Client: The target is a four-helix bundle protein from a Gemmatimonadaceae bacterium, possibly one domain of a longer chain. The binder is an antibody Fv, and residues are numbered sequentially along each chain.
Target sequence: MEIWQRAHAMAMDVHRASGRMRGATHVSLRNQLVRAAMSVPTNIVEGRAQRTEPDFRRFLGYAVASLDEVEYHLIVARDIKAMKDPDFRSLLAQVTLIRKQTHALIKKLKPAATSQKSR
Starting VH and VL: VH: EVQLLESGPELVRLGASVKVSCKASGYTFSYFSIYWVKQSHGKSLEWIGYIDFYYGLASYNQKFKGKATLTVDKSSSTAFMHLNSLTSEDSAVYYCARFRDGTGGTNSKAYWGQGTSVTVSS VL: DIVMTQAAPSVPVTPGESVSISCRSSKSVESIFGNNLLYWFLQRPGQSPQLLIYRASNRASGVPDRFSGSGSGTAFTLRISKVEAEDVGVYYCMQGLQTPLTFGGGTKLDVK

Modelled complex:
């Protein structure tokens, strides 16, 4: 599943970039960024495991919310100079792509107007 | 701060319809959904369904299919629940809610509207 | 549908005492990563529900540490230590694993 693979890679890149966010003043931001980034692939996999498309969409929605948190934390990290610009740009590009692909999947999971869904 | 504001109390007759609104404010997210919950007097909470604001895709508890219709107006950030063919069993408080949750490491949050009382009179 | 059961409809308590509220599910609410998608809400008289505990054991933002959740699979407990007068209300468990999302019948905490 391509969006999961991208989300996993993004989470690994966040983990590596967080190791460069040095100093006691950044510990809270670093921890929140890492946990938000890990939540993205986790919710995609949980959604994929669901038996119904409504439940899959619900967990994909949780993944999008976590992507929004990652983006916010990245912006803060750049603005307080906890993260260097190359790391910020690379991670933001990954977040943007994953968000776009996740939205595309949510759209594809539209309910059929008249069909009973199989389980 | 996220806030959900519901429309005011409704007194309606048997067989009529009612539309409850839920205006969302304080959002900056690219995608979110509104959940609808029924609470009859002295009883527990029942999930009706949810609808996303981006695509307007609704999913329903089977119990409420045919009774409830969920819609959104993205331009006003308002979700709507339409209840048709009202009976006394539809008398309840109706909440809209937004849950930010799932699995993983992020903190969960829940925001609830103040509730809309619907009273169906004979 | 996953049925959520709260066996005690009410529990009397004196301020300063501790209390436990039980919730059971008809099926495991554990996700494939081992997260229990079990949630506790408090509804104070005349108010909307508020989230207390998410994913069985995590306190929501602003919730005092006298509230704690435990359990896994099909059996869960909300514990309130040193109960205060403001803790009066009805406590509901809810599962978030699969739709329809389902709530327990509620347990009223009767603070004397």
């Amino acid at each position: 599943m391509e969006i999961w693979q991208r989300a996993h890679a993004m989470a690994m890149d966040v983990h590596r970039a967080s190791g460069r966010m040095r100093g006691a003043t950044h510990v809270s931001l670093r921890n929140q960024l890492v946990r938000a980034a890990m939540s993205v692939p986790t919710n995609i996999v949980e959604g994929r495991a669901q038996r119904t498309e409504p439940d899959f969409r619900r967990f994909l929605g949780y993944a999008v919310a976590s992507l929004d948190e990652v983006e916010y934390h990245l912006i803060v990290a750049r603005d307080i100079k906890a993260m260097k610009d190359p790391d910020f740009r690379s991670l933001l590009a990954q977040v943007t792509l994953i968000r776009k692909q996740t939205h595309a999947l949510i759209k594809k999971l539209k309910p059929a107007a008249t069909s009973q869904k199989s389980r | 701060e996220v806030q959900l504001l519901e429309s005011g109390p409704e007194l309606v007759r048997l067989g009529a319809s009612v539309k409850v609104s839920c205006k969302a404010s304080g959002y900056t997210f690219s995608y979110f959904s509104i959940y609808w919950v029924k609470q009859s007097h002295g009883k527990s909470l029942e999930w009706i369904g949810y609808i996303d604001f981006y695509y307007g895709l609704a999913s329903y508890n089977q119990k409420f299919k045919g009774k409830a219709t969920l819609t959104v107006d993205k331009s006003s950030s308002t979700a709507f629940m339409h209840l048709n063919s009202l009976t006394s069993e539809d008398s309840a408080v109706y909440y809209c809610a937004r849950f930010r949750d799932g699995t993983g490491g992020t903190n969960s949050k829940a925001y609830w509207g103040q509730g809309t009382s619907v009273t169906v009179s004979s | 549908d996953i049925v959520m059961t709260q066996a005690a409809p009410s529990v009397p308590v004196t301020p300063g005492e501790s209390v436990s509220i039980s919730c059971r599910s008809s099926k495991s609410v554990e996700s494939i990563f081992g997260n229990n998608l079990l949630y506790w809400f408090l509804q104070r008289p005349g108010q909307s529900p508020q989230l207390l505990i998410y994913r069985a054991s995590n306190r929501a933002s602003g919730v005092p540490d006298r509230f704690s959740g435990s359990g896994s699979g099909t059996a869960f407990t909300l514990r309130i230590s040193k109960v205060e007068a403001e803790d009066v209300g009805v406590y509901y468990c809810m599962q978030g694993l699969q739709t329809p999302l389902t709530f327990g019948g509620g347990t009223k905490l009767d603070v004397k």
How does the starting design sit?

Consultant: Everything here is predicted, structures and effects alike; no binding has been measured. In the model, both chains lie across the target's helices. H:Tyr31, H:Tyr54 and H:Tyr55 gather around target His103, with Tyr31 and Tyr55 also reaching Ile106. H:Arg100 forms a salt bridge with target Glu69. On the light chain, CDR-L1 covers target Val45 and Glu46, while CDR-L3 holds target Arg58 and Asp55 through hydrogen bonds.

Client: Take H:p.Gly102Val + L:p.Thr99His first. What do the old residues do?

Consultant: H:Gly102, in CDR-H3, only grazes target Asn43, Phe59 and Tyr62. L:Thr99, in CDR-L3, hydrogen-bonds target Asp55 through both backbone and side chain. The double mutant is predicted to be strongly harmful, so the parent sequence stays unchanged. The model gives no reliable placement for either new residue. Both are bulkier than what they replace, so crowding is a plausible cause, but the two mutations can't be separated.

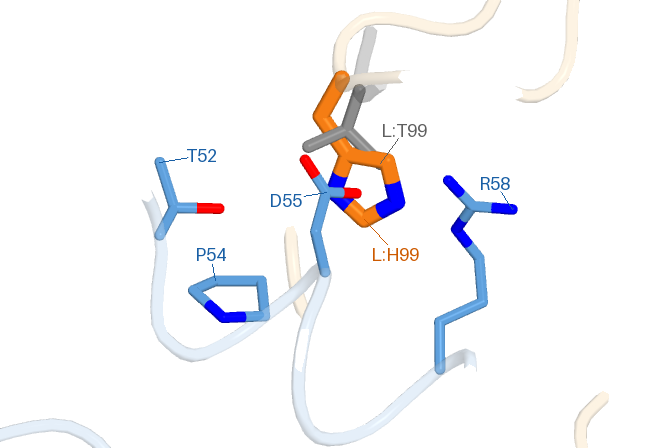
L:p.Thr99His laid onto the earlier design's pose, with the old side chain in gray, the new one in orange and target Thr52, Pro54, Asp55 and Arg58 in blue. Throughout, dashed lines are the polar contacts of just the one model drawn; a bond that most other predictions lack is treated as absent in the text.

Client: And H:p.Leu57Ile, on its own?

Consultant: H:Leu57 sits in CDR-H2 against target Arg57. This mutation is predicted to be helpful, and Ile57 enters the parent sequence. Isoleucine keeps the Arg57 contact and adds target Lys110 and Pro111. The broader nonpolar contact probably accounts for the gain. Away from the site, L:Lys27 is no longer close to the like-charged target Arg51, which may also help.

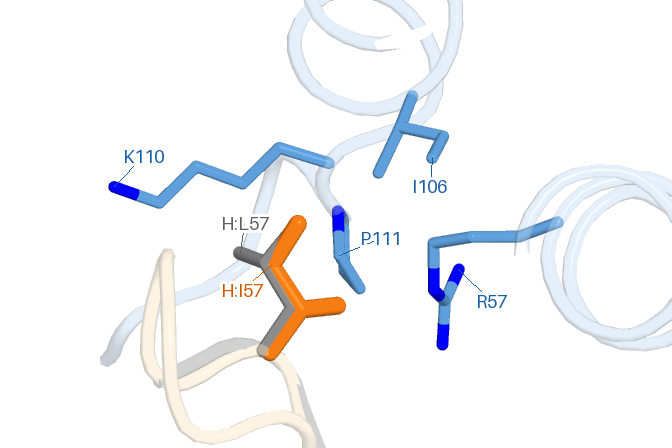
H:p.Leu57Ile beside target Arg57, Ile106, Lys110 and Pro111.

Client: What about H:p.Tyr31Arg + L:p.Leu101Ser?

Consultant: H:Tyr31, in CDR-H1, lies against target Gly61, Val64, His103 and Ile106. L:Leu101, in CDR-L3, makes only slight contact with target Arg58. The mutant underperforms the parent sequence in silico by a wide margin and is dropped. Its new contacts can't be read with confidence. Arginine puts a charge where an aromatic ring met largely nonpolar neighbors, a likely problem, though Ser101 may contribute.

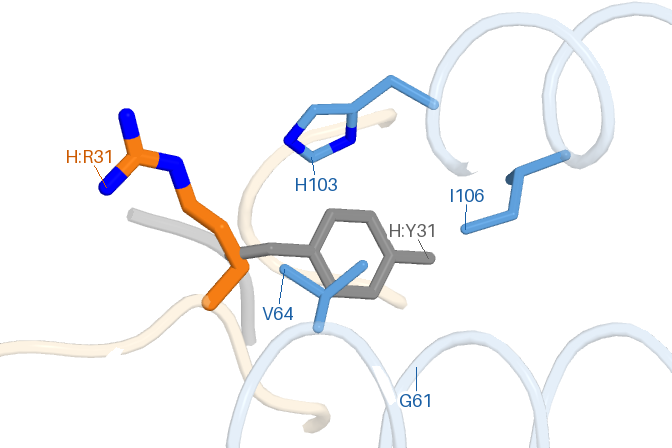
H:p.Tyr31Arg beside target Gly61, Val64, His103 and Ile106.

Client: Next, H:p.Asn107Lys + L:p.Gly96Ala?

Consultant: H:Asn107, in CDR-H3, hydrogen-bonds target Arg35. L:Gly96, in CDR-L3, gives a backbone hydrogen bond to target Arg58. The predicted effect is strongly negative, and neither mutation is kept. Again the model doesn't settle on a trustworthy pose. Lysine would bring a second positive charge toward Arg35, so repulsion is a reasonable suspicion; the alanine's share is unknown.

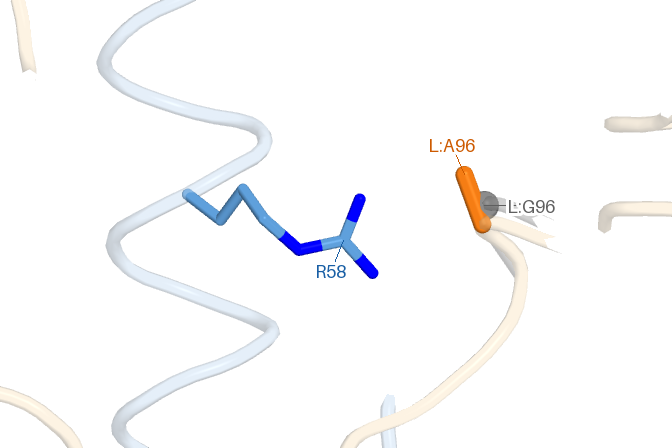
L:p.Gly96Ala laid onto the earlier design's pose, beside target Arg58.

Client: How does H:p.Tyr50Phe + L:p.Ser31Asn fare?

Consultant: H:Tyr50, in CDR-H2, uses its side chain to hydrogen-bond the backbone of target Pro54 and also lies against target Arg58. L:Ser31, in CDR-L1, hydrogen-bonds target Glu46. Together the mutations are predicted to be harmless: the mutant roughly matches the parent sequence, which is retained. Phe50 loses the hydrogen bond but touches both Pro54 and Arg58, while Asn31 still rests on Glu46. Elsewhere, H:Thr103 gains a hydrogen bond to target Thr42 and H:Asp101 loses target Tyr62. The preserved ring contact may offset the lost hydroxyl.

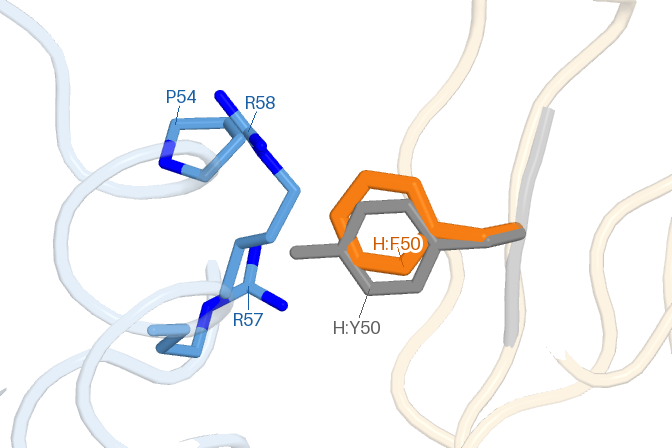
H:p.Tyr50Phe beside target Pro54, Arg57 and Arg58.

Client: And H:p.Ser59Tyr + H:p.Arg100Gln?

Consultant: H:Ser59, in CDR-H2, lightly touches target Pro54 and Arg57. H:Arg100, in CDR-H3, contacts target Ala65 and pairs with target Glu69 in a salt bridge. The mutant is predicted to be strongly harmful, and the parent sequence stands. No dependable pose emerges for either residue. Glutamine is uncharged and can't replace the salt bridge, which may explain part of the loss; tyrosine's added bulk could matter too.

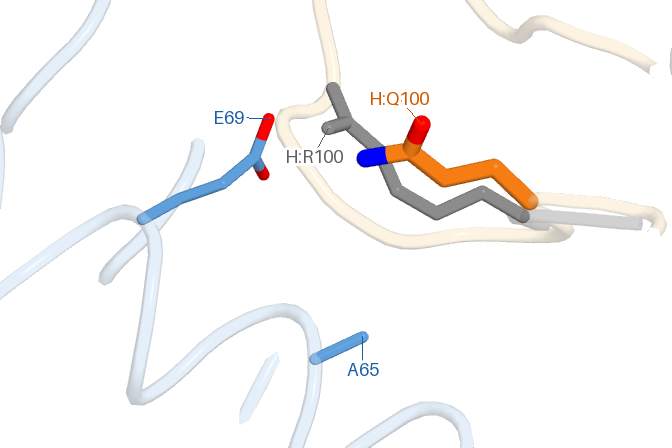
H:p.Arg100Gln laid onto the earlier design's pose, beside target Ala65 and Glu69.

Client: What does L:p.Leu97Asp do by itself?

Consultant: L:Leu97, in CDR-L3, offers a backbone hydrogen bond to target Arg58. Alone, this mutation is predicted to be severely harmful, and it isn't adopted. The backbone bond survives, but the new carboxylate comes close to target Glu46. Repulsion between the two negative charges is the likely reason.

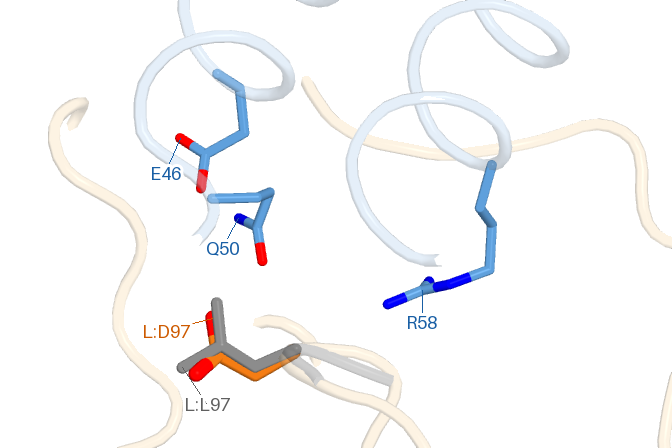
L:p.Leu97Asp beside target Glu46, Gln50 and Arg58.

Client: Back to CDR-H2, with H:p.Ile57Phe + L:p.Gln98His?

Consultant: H:Ile57 touches target Arg57, Lys110 and Pro111. L:Gln98, in CDR-L3, has only faint contact with target Asp55 and Arg58. The mutant outperforms the parent sequence in silico, so both mutations are carried forward. Phe57 now reaches target Ile106 and Lys107 as well as Lys110 and Pro111, and His98 hydrogen-bonds target Gln50. A larger aromatic surface at 57 fits the improvement, but the histidine may deserve some of it.

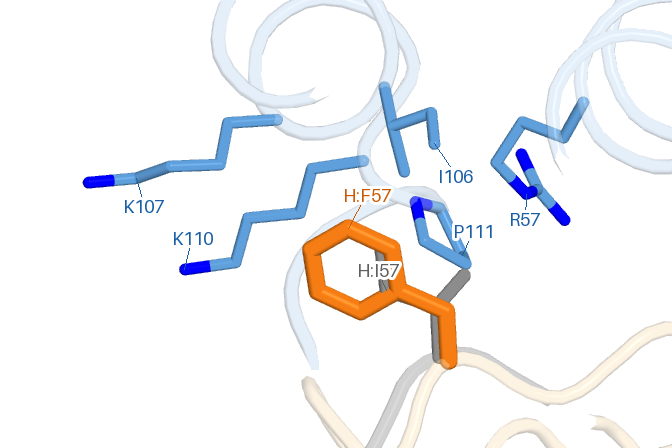
H:p.Ile57Phe beside target Arg57, Ile106, Lys107, Lys110 and Pro111.

Client: Now L:p.Phe33Lys + L:p.Thr99Trp?

Consultant: L:Phe33, in CDR-L1, lies against target Thr42 and Val45. L:Thr99 keeps its double hydrogen bond to target Asp55 and also touches Arg58. The predicted effect is plainly negative, and the parent sequence is kept. Lys33 contacts Val45 and Glu46, while Trp99 retains only the backbone bond to Asp55. H:Ser59 picks up a hydrogen bond to target Arg57, but L:Ile32 loses Val45. The shrinking contact around Asp55 and Val45 may be to blame, without showing which mutation costs more.

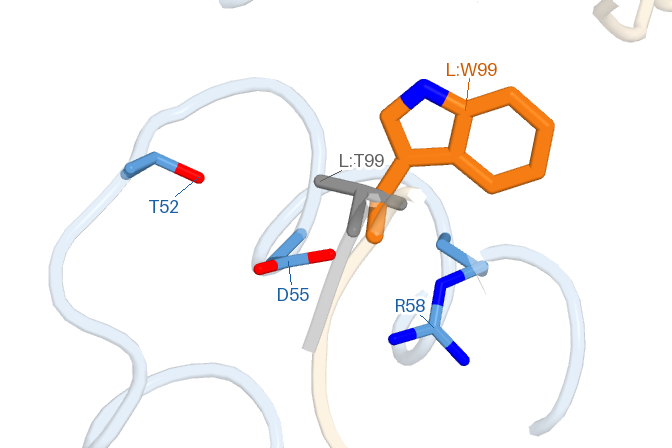
L:p.Thr99Trp beside target Thr52, Asp55 and Arg58.

Client: And H:p.Ser59Asn + L:p.Thr99Lys?

Consultant: H:Ser59 rests on target Pro54, and L:Thr99 is still bound to Asp55 as before. This mutant falls far below the parent sequence in silico and is set aside. Neither new residue is placed reliably. A lysine facing Asp55 looks favorable on charge alone, so charge doesn't explain the result; the cause remains open.

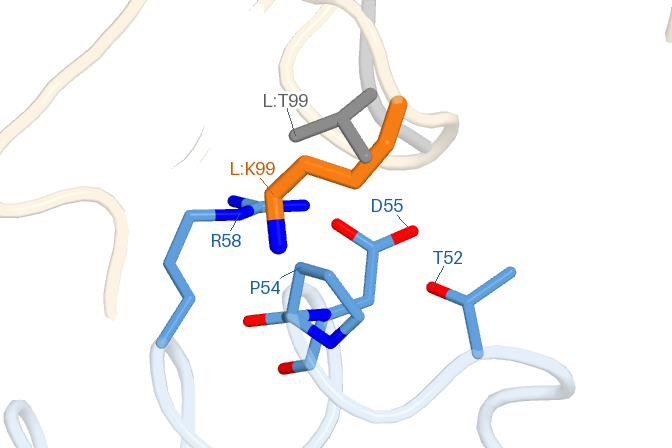
L:p.Thr99Lys laid onto the earlier design's pose, beside target Thr52, Pro54, Asp55 and Arg58.

Client: What of H:p.Tyr31Arg again, this time as H:p.Tyr31Arg + L:p.Leu101Ile?

Consultant: H:Tyr31 still covers target Gly61, Val64, His103 and Ile106, and L:Leu101 still has little contact with Arg58. The pair is predicted to be strongly harmful, leaving the parent sequence as it was. This time the pose is readable. Arg31 gains a salt bridge to target Asp68 but loses Gly61 and Ile106 and sits near the like-charged target Arg99. Ile101 touches Arg58 as slightly as leucine did, and H:Tyr55 gains contact with His103. The salt bridge apparently doesn't repay the lost aromatic contact and the nearby repulsion.

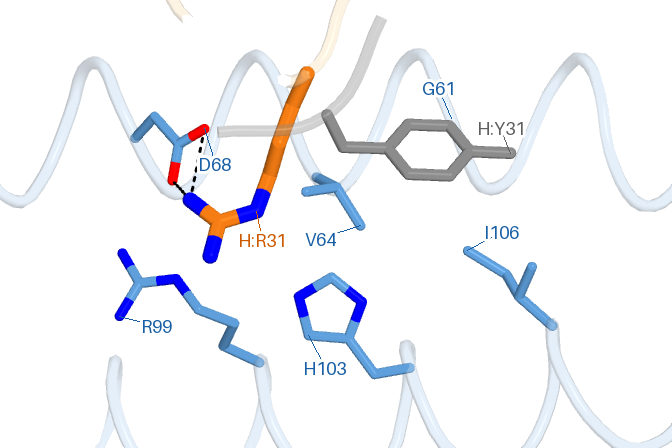
H:p.Tyr31Arg beside target Gly61, Val64, Asp68, Arg99, His103 and Ile106.

Client: Consider H:p.Asp101Leu + L:p.Gly96Asp.

Consultant: H:Asp101, in CDR-H3, touches target Tyr62. L:Gly96 has its backbone hydrogen bond to target Arg58. The predicted effect is positive, and both mutations join the parent sequence. Leu101 stays against Tyr62. Asp96 keeps the backbone bond, adds a salt bridge to Arg58, and both hydrogen-bonds and contacts Tyr62. H:Thr103 gains contact with target Asn43, while H:Thr106 loses a hydrogen bond to target Ser39. Opposite charges meeting at Arg58 are the likeliest source of the gain, though leucine's part isn't isolated.

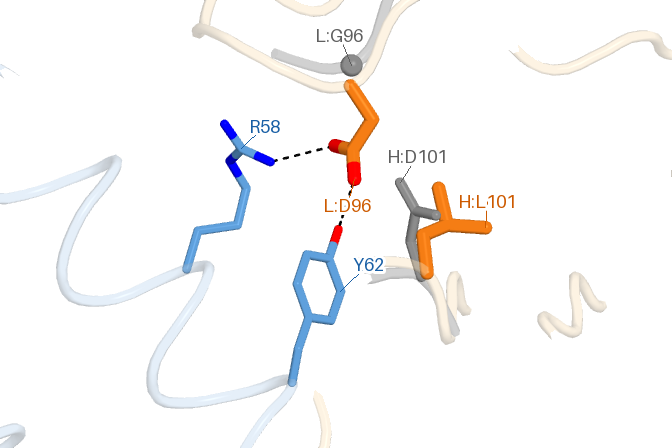
L:p.Gly96Asp and H:p.Asp101Leu beside target Arg58 and Tyr62.

Client: Then H:p.Tyr54Leu + H:p.Phe57Tyr?

Consultant: Both sit in CDR-H2. H:Tyr54 lies on target His103, and H:Phe57 spans target Arg57, Ile106, Lys107, Lys110 and Pro111. The mutant is predicted to be neutral, so the parent sequence remains. Leu54 still meets His103. Tyr57 gives up Ile106 but hydrogen-bonds the backbone of Lys107. Around them, H:Tyr31 loses contact with His103 and H:Tyr55 loses a hydrogen bond to it. These gains and losses may simply cancel.

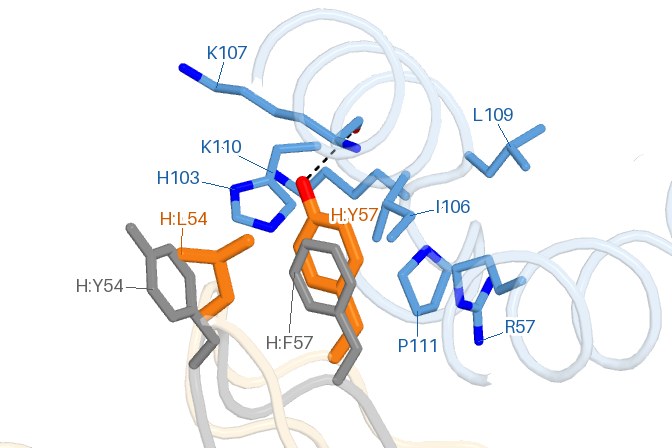
H:p.Phe57Tyr and H:p.Tyr54Leu beside target Arg57, His103, Ile106, Lys107, Leu109, Lys110 and Pro111.

Client: And H:p.Phe29Tyr + H:p.Leu101His?

Consultant: H:Phe29, in CDR-H1, lies against target Asp68, and H:Leu101 against target Tyr62. The mutant underperforms in silico, clearly though not drastically, and is rejected. Tyr29 makes only loose contact with target Ala65, Asp68 and Glu69; His101 still touches Tyr62. Meanwhile L:Asp96 loses its salt bridge to Arg58 and its contact with Tyr62, and H:Thr103 loses Asn43. The missing charge pair is a likely factor, but neither mutation can be singled out.

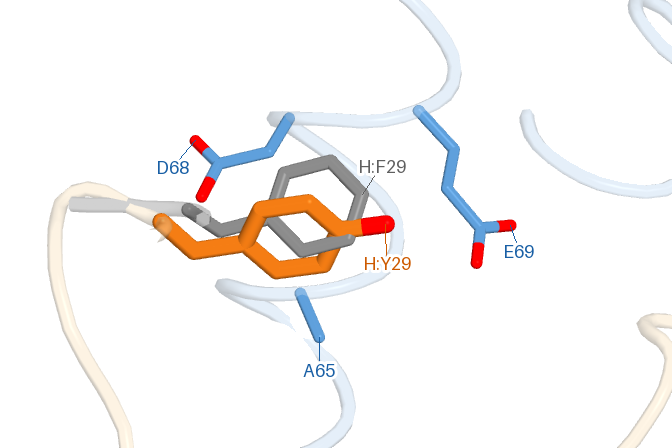
H:p.Phe29Tyr beside target Ala65, Asp68 and Glu69.

Client: Which sequence comes out on top?

Consultant: The best is the parent sequence holding H:Phe57, H:Leu101, L:Asp96 and L:His98. It is predicted to be far better than the starting design.
Best VH and VL: VH: EVQLLESGPELVRLGASVKVSCKASGYTFSYFSIYWVKQSHGKSLEWIGYIDFYYGFASYNQKFKGKATLTVDKSSSTAFMHLNSLTSEDSAVYYCARFRLGTGGTNSKAYWGQGTSVTVSS VL: DIVMTQAAPSVPVTPGESVSISCRSSKSVESIFGNNLLYWFLQRPGQSPQLLIYRASNRASGVPDRFSGSGSGTAFTLRISKVEAEDVGVYYCMQDLHTPLTFGGGTKLDVK

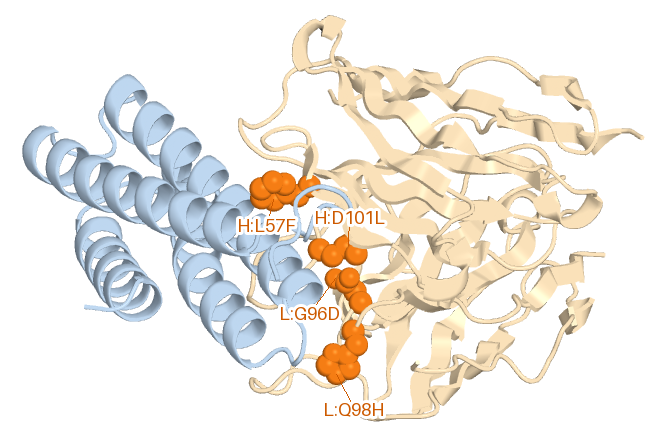
The whole final complex, with the target in pale blue, the binder in pale orange and the side chains that differ from the start as orange spheres.

Client: So what does this target want from a binder?

Consultant: The predictions favor a broad nonpolar side chain at H:57, over target Ile106, Lys107, Lys110 and Pro111. Isoleucine beats leucine there on its own; phenylalanine does better still, though alongside L:His98, and tyrosine holds level in a pair. They also favor keeping H:Tyr31 aromatic against Val64, His103 and Ile106, since arginine fares badly with two different partners.

Charge should be matched to its neighbors. An acid at L:96 suits target Arg58, and H:Arg100 suits Glu69. An acid at L:97, near Glu46, is the clearest thing to avoid, because that mutation was tested alone. Lysine at H:107, near Arg35, is suspect.

L:Thr99 is best left small and polar at Asp55: histidine, tryptophan and lysine all appear in losing pairs. H:Ser59 likewise seems best kept, as tyrosine and asparagine do, too. L:Phe33 looks worth keeping over Val45, and H:Leu101 over Tyr62, but with less certainty, because those replacements were only tried in combination.